# Tuning a helical minibinder against a bacterial protein

The starting design is a 73-residue helical minibinder that rests mainly on its third helix, with further contacts from its second helix and loops. Its target is a bacterial carboxymuconolactone decarboxylase-like domain-containing protein.

Target sequence: MPRIQLPTPDDEPEAFALLRAKRGHAPNAQIFRTLATCPEILEVFIPMADAVRDGCGIDPKLREMAIVMACQTMGTHYEHDPHWNRALKEGVLKEQMQALWDFEKSALFSDLEKAVLRLARDATRAPAQVSDKVWGDVYHGLGQKQSVALLFNIGWYNMTGRLTGPLELSNEADFTRL

Starting design: SDEALLRLMQEAEAEIEANEGTDDAEAVARKYAKRLRAMLDERRANGEGSDKNPLDQEAIDLIDDLQLIFNGF

Backbone model:
């Protein structure tokens, strides 16, 4: 149960009209309903979220692996399960997802995949303590633009986890991790 | 069987298209996500499917699309 009363379309007709225009028909996602409480934030949140997801050409497979690792490191559930499914859709193997937390010991991940996962974990735990080696392995594998985009994605889901976790937002009861 | 899974997927796609933009879209999405998931579980139990089977992967992709409809992301 969310810790706040989520707005309805009748409560915030302009905010929900914006949500329908940008996200398709009637969005059920509790994070966007929460943001309808603060329409000023919602207006800039949506285009920023789109740019973080789609901008800069980062490999979606690597992006989703990093997002799920950040969620696991934070212990946040709301965005974990949808991004688990999105990782599968982007081509991460189910056996890779099942081994994700123990990636360091697994033979299922390439050196670059491990570098990305290591950055996501370490930047989530203690961003000022990310080592030169952790950064360098990502930088040399992805180049500057994609490495910065990766950090934007990691930071974005750290930020949203600090919204969705404390508010106890949830996915639909019949939503399932695949 | 692969034929049964393909038939269910085709049925799901047709029903979703028929209800696109209507009040029934979420209910239809929930119905087929549940049925497809149950069939994938049964196939795995019977030794028919796997995560590397292209047809099962297509079904997983469809389930994800259906869950996006009712869950919002």
């Amino acid at each position: 149960m969310p810790r706040i009363q989520l707005p309805t379309p009748d409560d915030e007709p302009e905010a929900f009209a914006l949500l329908r225009a940008k996200r398709g028909h009637a969005p059920n996602a509790q994070i966007f309903r929460t943001l309808a409480t603060c329409p000023e934030i919602l207006e800039v949140f949506i285009p920023m979220a789109d740019a973080v997801r789609d901008g800069c050409g980062i490999d979606p497979k690597l992006r989703e692996m990093a997002i799920v690792m950040a969620c696991q490191t934070m212990g946040t559930h709301y965005e974990h399960d949808p991004h688990w499914n999105r990782a599968l859709k982007e081509g991460v193997l189910k056996e890779q997802m099942q081994a994700l937390w123990d990636f360091e010991k697994s033979a299922l991940f390439s050196d670059l995949e491990k570098a990305v996962l290591r950055l996501a974990r370490d930047a989530t735990r203690a961003p000022a303590q990310v080592s030169d080696k952790v950064w360098g392995d990502v930088y040399h594998g992805l180049g500057q633009k994609q490495s910065v985009a990766l950090l934007f994605n990691i930071g974005w889901y750290n930020m949203t986890g600090r919204l969705t976790g404390p508010l106890e937002l949830s996915n639909e009861a019949d939503f399932t991790r695949l | 069987s692969d034929e049964a899974l393909l038939r269910l997927m085709q049925e799901a796609e047709a029903e979703i298209e028929a209800n696109e933009g209507t009040d029934d879209a979420e209910a239809v999405a929930r119905k087929y996500a549940k049925r497809l998931r149950a069939m994938l579980d049964e196939r795995r139990a019977n030794g028919e499917g796997s995560d590397k089977n292209p047809l099962d992967q297509e079904a997983i992709d469809l389930i994800d699309d259906l869950q996006l409809i009712f869950n919002g992301f």

On the binder's third helix, D64 forms salt bridges with the target's R86 and K89, and D65 also pairs with K89. The binder's Q67, F70 and N71 lie along the target's C-terminal loop, N171 to L178. At the binder's tip, F73 sits against target residues A29, Y78, E79 and P82.

All the structures here are computer models, and every effect on binding is predicted from them, not measured. Each step changes the best design so far and is compared with it.

## Step 1: A25->E and D61->V

The binder's A25, on helix 2, has no steady contact with the target, while D61, on helix 3, only grazes the target's K89. With both changed, the design is predicted to bind better, and the pair is carried forward.

E25 still has no steady partner, but V61 packs against K89. The binder's D51 and Q57 gain hydrogen bonds to the target backbone, while its I60 loses packing on target L178. Valine may suit the hydrocarbon stretch of the lysine side chain, though neither change is tested alone.

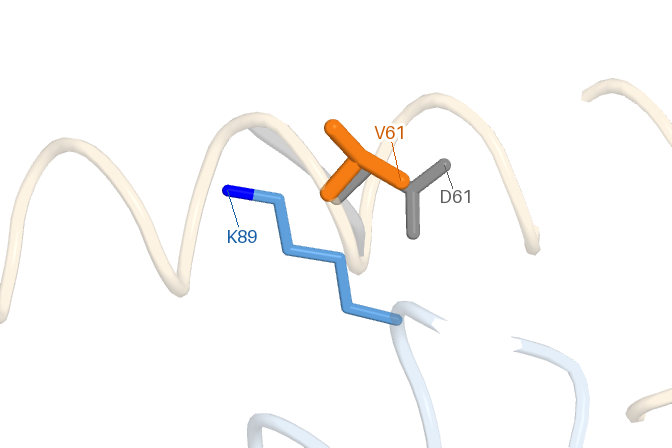
D61->V beside target K89, with the old side chain in gray, the new one in orange and the target in blue. Throughout, dashed lines are the polar contacts of just the one model drawn; the text goes by what most predictions agree on, which may be fewer bonds.

## Step 2: D51->L and I60->T

The binder's loop residue D51 hydrogen-bonds to the target backbone at K94 and E95 and leans on K94. Its I60, on helix 3, brushes target L88 and L178. This variant is expected to be a far weaker binder.

The model cannot place it reliably. Leucine's side chain cannot form aspartate's hydrogen bonds, and threonine offers less nonpolar surface than isoleucine, so either change could be responsible.

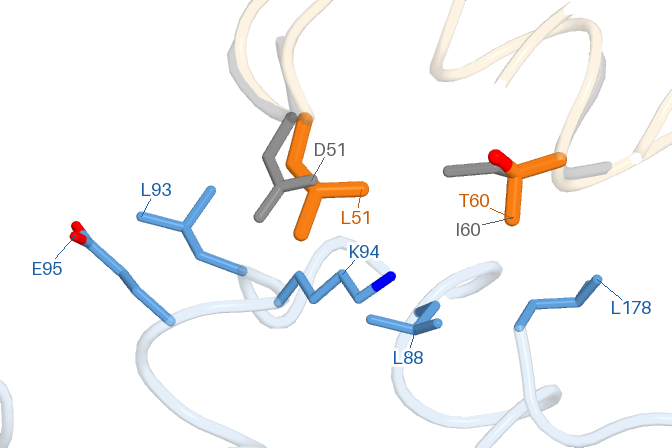
D51->L and I60->T laid onto the earlier design's pose, with target L88, L93, K94, E95 and L178.

## Step 3: V61->Y

A large aromatic side chain replaces the binder's valine resting on target K89. Predicted binding is about the same, so V61 stays.

Y61 also packs against K89. Elsewhere, gains such as a hydrogen bond to target N85 come with losses, including the backbone bonds made by binder D51 and Q57. The position seems to accept uncharged side chains of quite different sizes.

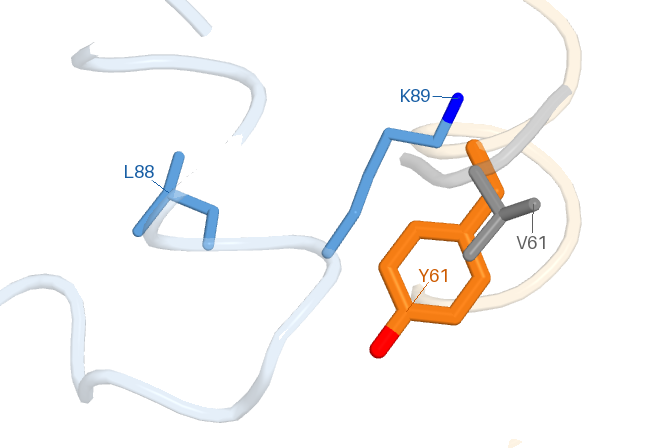
V61->Y near target L88 and K89.

## Step 4: Q67->T

From helix 3, the binder's Q67 lies against target F175 and hydrogen-bonds to the backbone of T176. Threonine here is predicted to destabilize the complex severely.

No dependable binding arrangement emerges. Although threonine is polar, it is probably too short to reach the same backbone, and its branching close to the main chain is less favorable in a helix.

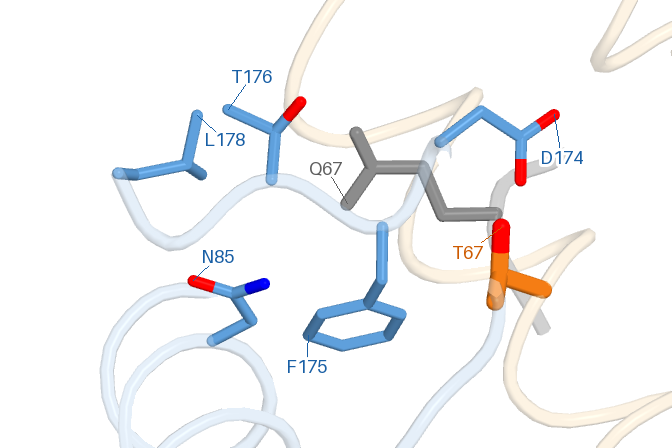
Q67->T with target N85, D174, F175, T176 and L178.

## Step 5: F70->Q

The binder's F70, late in helix 3, spreads its ring across target E172, D174 and F175. The glutamine variant is predicted to bind much more weakly.

Its position on the target is uncertain. A flexible amide is likely a poor substitute for a broad, flat ring that can cover this part of the loop.

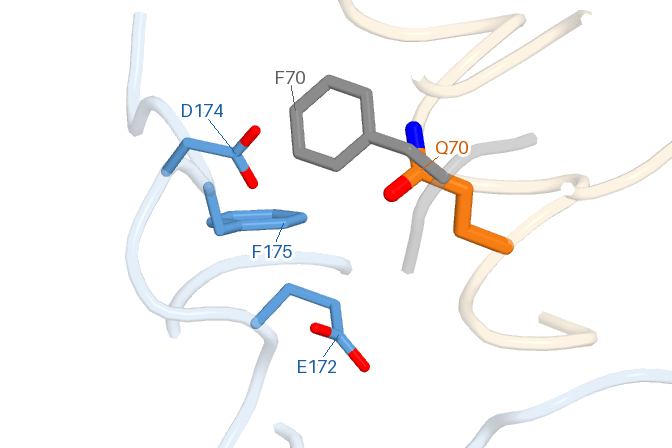
F70->Q facing target E172, D174 and F175.

## Step 6: G72->H

Just past helix 3, the backbone of binder G72 hydrogen-bonds to the backbone of target A29. With histidine in its place, the design is predicted to bind far worse.

The modelled complex is too uncertain to show new contacts. Glycine fits tight spaces and adopts backbone angles that other residues resist, and either property could matter here.

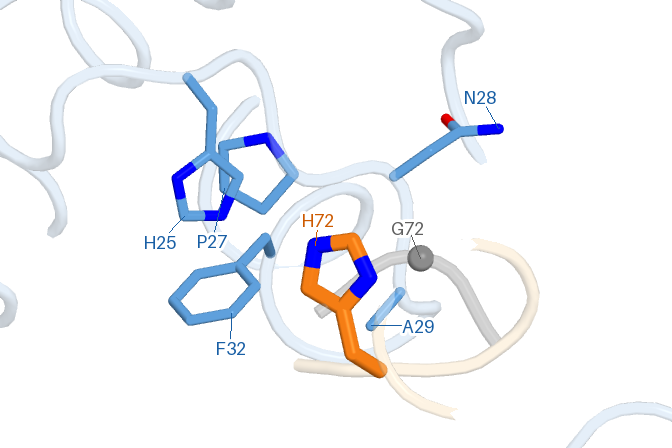
G72->H laid onto the earlier design's pose, with target H25, P27, N28, A29 and F32.

## Step 7: D51->A and Q67->V

Both binder residues hydrogen-bond to the target backbone, D51 at K94 and E95, and Q67 at T176. Making them small and nonpolar is predicted to destabilize the complex greatly.

The binder finds no convincing placement, plausibly because neither new side chain can form those bonds. Step 4 suggests that losing Q67 could be enough, so the cost of D51->A remains unknown.

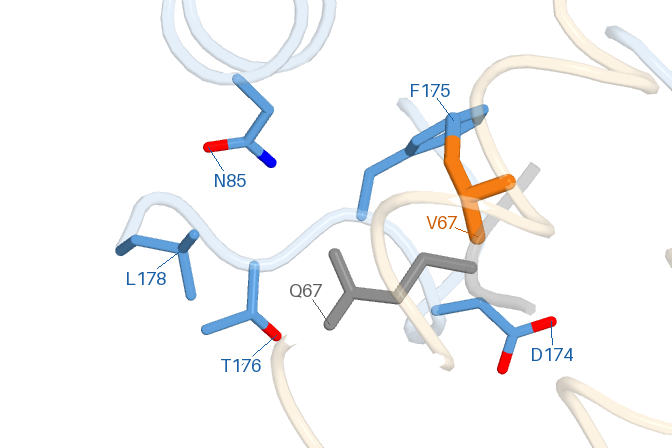
Q67->V among target N85, D174, F175, T176 and L178.

## Step 8: N71->Y

At the end of helix 3, binder N71 nestles against target N171 and F175, hydrogen-bonding to N171 and the backbone of E172. The tyrosine version is expected to be a much weaker binder.

Its contacts cannot be assigned with confidence. The bulky ring probably crowds a site where a compact amide can both donate and accept hydrogen bonds.

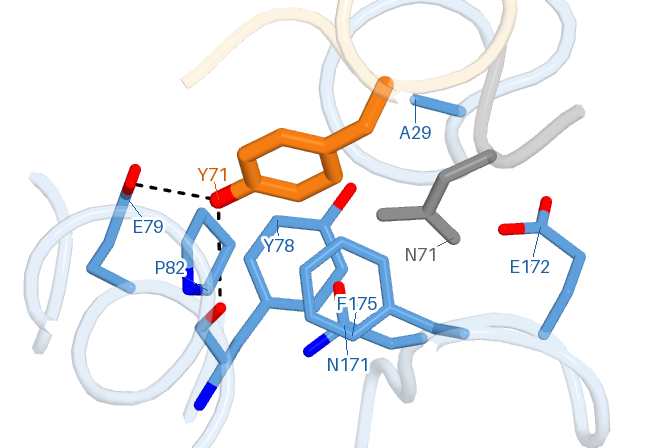
N71->Y with target A29, Y78, E79, P82, N171, E172 and F175.

## Step 9: D51->L and D64->M

The binder's D51 holds the target backbone at K94 and E95, and its D64 forms a salt bridge with target K89. Together, these changes give a design predicted to bind far more weakly.

There is no trustworthy structure to inspect. D51->L is shared with step 2, which makes it a suspect, but methionine's own effect cannot be separated out.

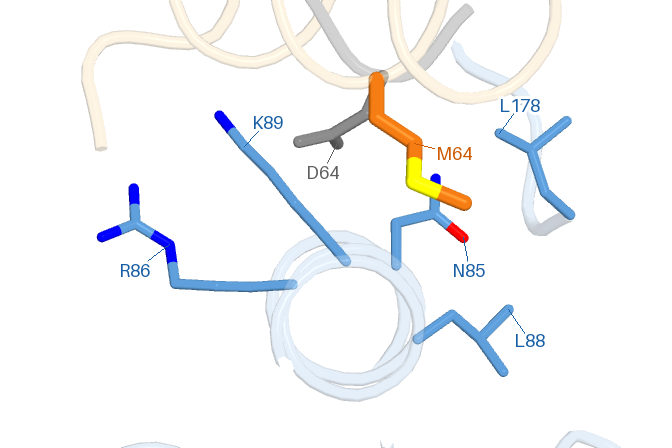
D64->M near target N85, R86, L88, K89 and L178.

## Step 10: R30->K and G72->F

On helix 2, binder R30 forms salt bridges with target E172 and D174, while binder G72 meets the backbone of target A29. The double change is predicted to destabilize the complex sharply.

How this variant would sit is unresolved. Lysine keeps the positive charge, so the ring replacing glycine seems the likelier cause, in line with step 6, although R30->K may contribute.

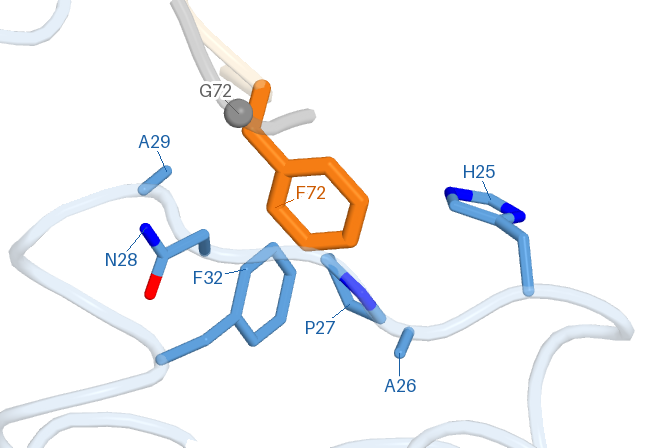
G72->F laid onto the earlier design's pose, with target H25 through A29 and F32.

## Step 11: L68->E

The binder's L68, on helix 3, makes only glancing contact with target R86 and F175. With glutamate, the design is predicted to bind more tightly and becomes the best design so far.

E68 itself merely brushes target H25. Nearby, binder I69 now packs on H25, I60 packs on target L88, and Q57 bonds to the backbone of target K89. A negative charge near R86 may help, but E68's direct contacts in this model do not explain the gain.

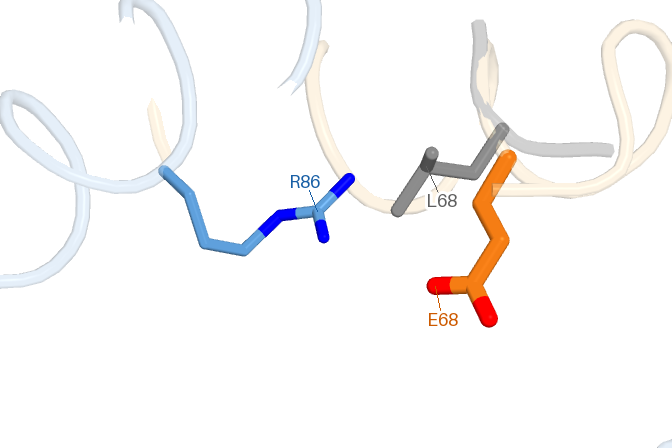
L68->E beside target R86.

## Step 12: I69->F and F70->Y

Binder I69 packs against target H25, and its backbone hydrogen-bonds to N28. Its neighbor F70 covers target E172, D174 and F175. The variant is predicted to bind about equally well, and neither change is kept.

F69 still meets H25. Y70 retains packing on E172 and D174, though not F175, and hydrogen-bonds to the backbone of D174, while its own backbone bonds to N28. Set beside step 5, this suggests that an aromatic ring is what position 70 needs.

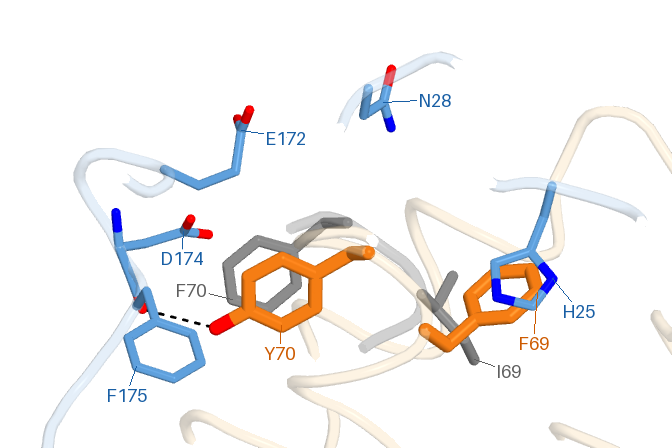
I69->F and F70->Y with target H25, N28, E172, D174 and F175.

## Step 13: G72->E

In the best design so far, G72 lightly touches target H25, A26, N28 and A29. Glutamate here is expected to make a far weaker binder.

E72 does form a salt bridge with target R23, a hydrogen bond to H25 and packing against F32. However, binder E26 loses its bond to target N28, and I69 comes off H25. Making room for a side chain at position 72 apparently costs more than the new contacts return.

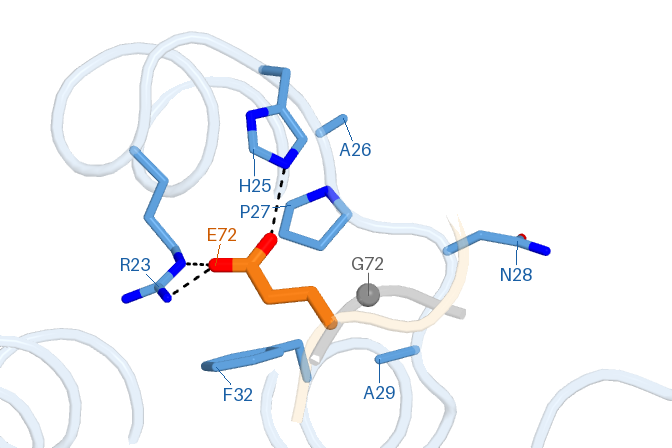
G72->E among target R23, H25 through A29 and F32.

## Step 14: D64->V

The binder's D64 packs against target R86 and K89 and forms salt bridges with them. Valine is predicted to stabilize the complex, and the change is carried forward.

V64 packs on target N85 and K89. Binder Q67 gains hydrogen bonds to target N85 and T176, and binder K52 pairs with target E95. With the binder's D65 and E68 already supplying negative charge nearby, nonpolar packing may be worth more than another acid, which is costly to remove from water.

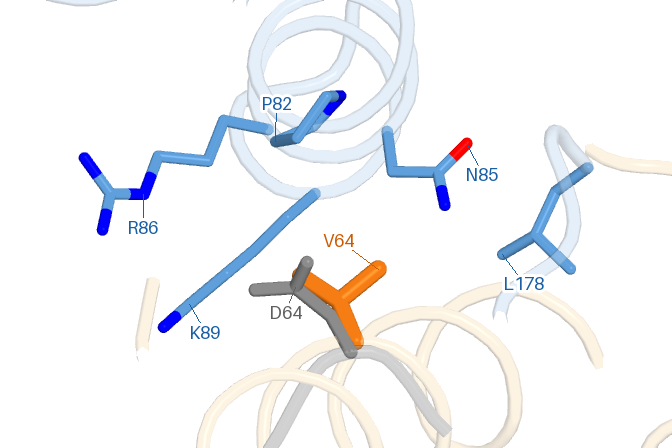
D64->V with target P82, N85, R86, K89 and L178.

## Step 15: I69->S

Small, polar serine replaces the binder's helix 3 isoleucine that rests on target H25. This design is predicted to bind worse, so I69 stays.

S69 only skims target A26, and binder N71 loses its packing on target E172. Since isoleucine and phenylalanine both reach H25, serine probably lacks the necessary nonpolar bulk.

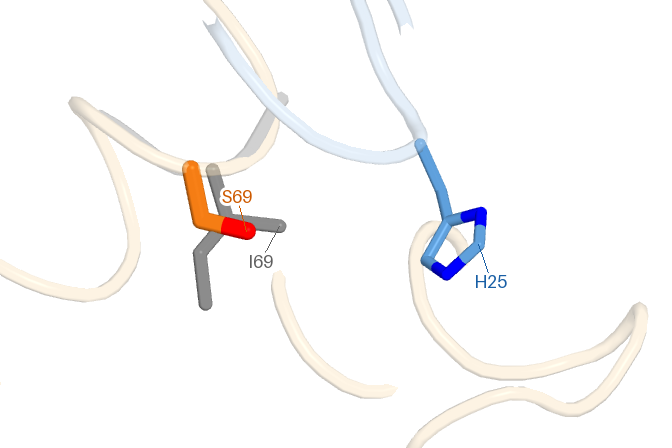
I69->S beside target H25.

## The design with A25->E, D61->V, D64->V and L68->E

The best design overall comes from step 14 and is predicted to bind far better than the start. Its interface is modelled with confidence and includes a salt bridge between binder E68 and target R86.

Final design: SDEALLRLMQEAEAEIEANEGTDDEEAVARKYAKRLRAMLDERRANGEGSDKNPLDQEAIVLIVDLQEIFNGF

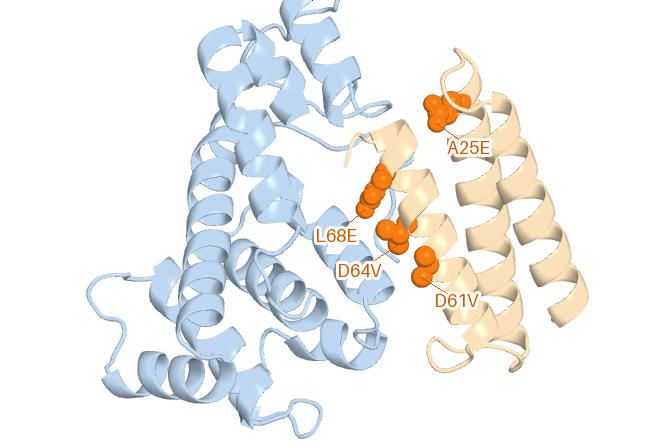
The whole final complex, with the target in pale blue, the binder in pale orange and side chains that differ from the start as orange spheres.

## What this target wants from a binder

The predictions favor an interface carried by the end of the binder's third helix. Along the target's C-terminal loop, that means a long amide at binder position 67, an aromatic ring at 70 and a compact amide at 71. Beside the target's H25 loop, they favor nonpolar bulk at 69 and glycine at 72.

Facing the target helix that bears R86 and K89, the preferred pattern mixes valines at binder positions 61 and 64 with acids at 65 and 68. Keeping the binder's D51 and R30 looks prudent, though neither is changed alone.

The changes to avoid, by these predictions, are shortening Q67, shrinking I69 to a polar residue, removing the ring at 70, putting a bulky ring at 71 and adding a side chain at 72, even one that makes attractive contacts of its own.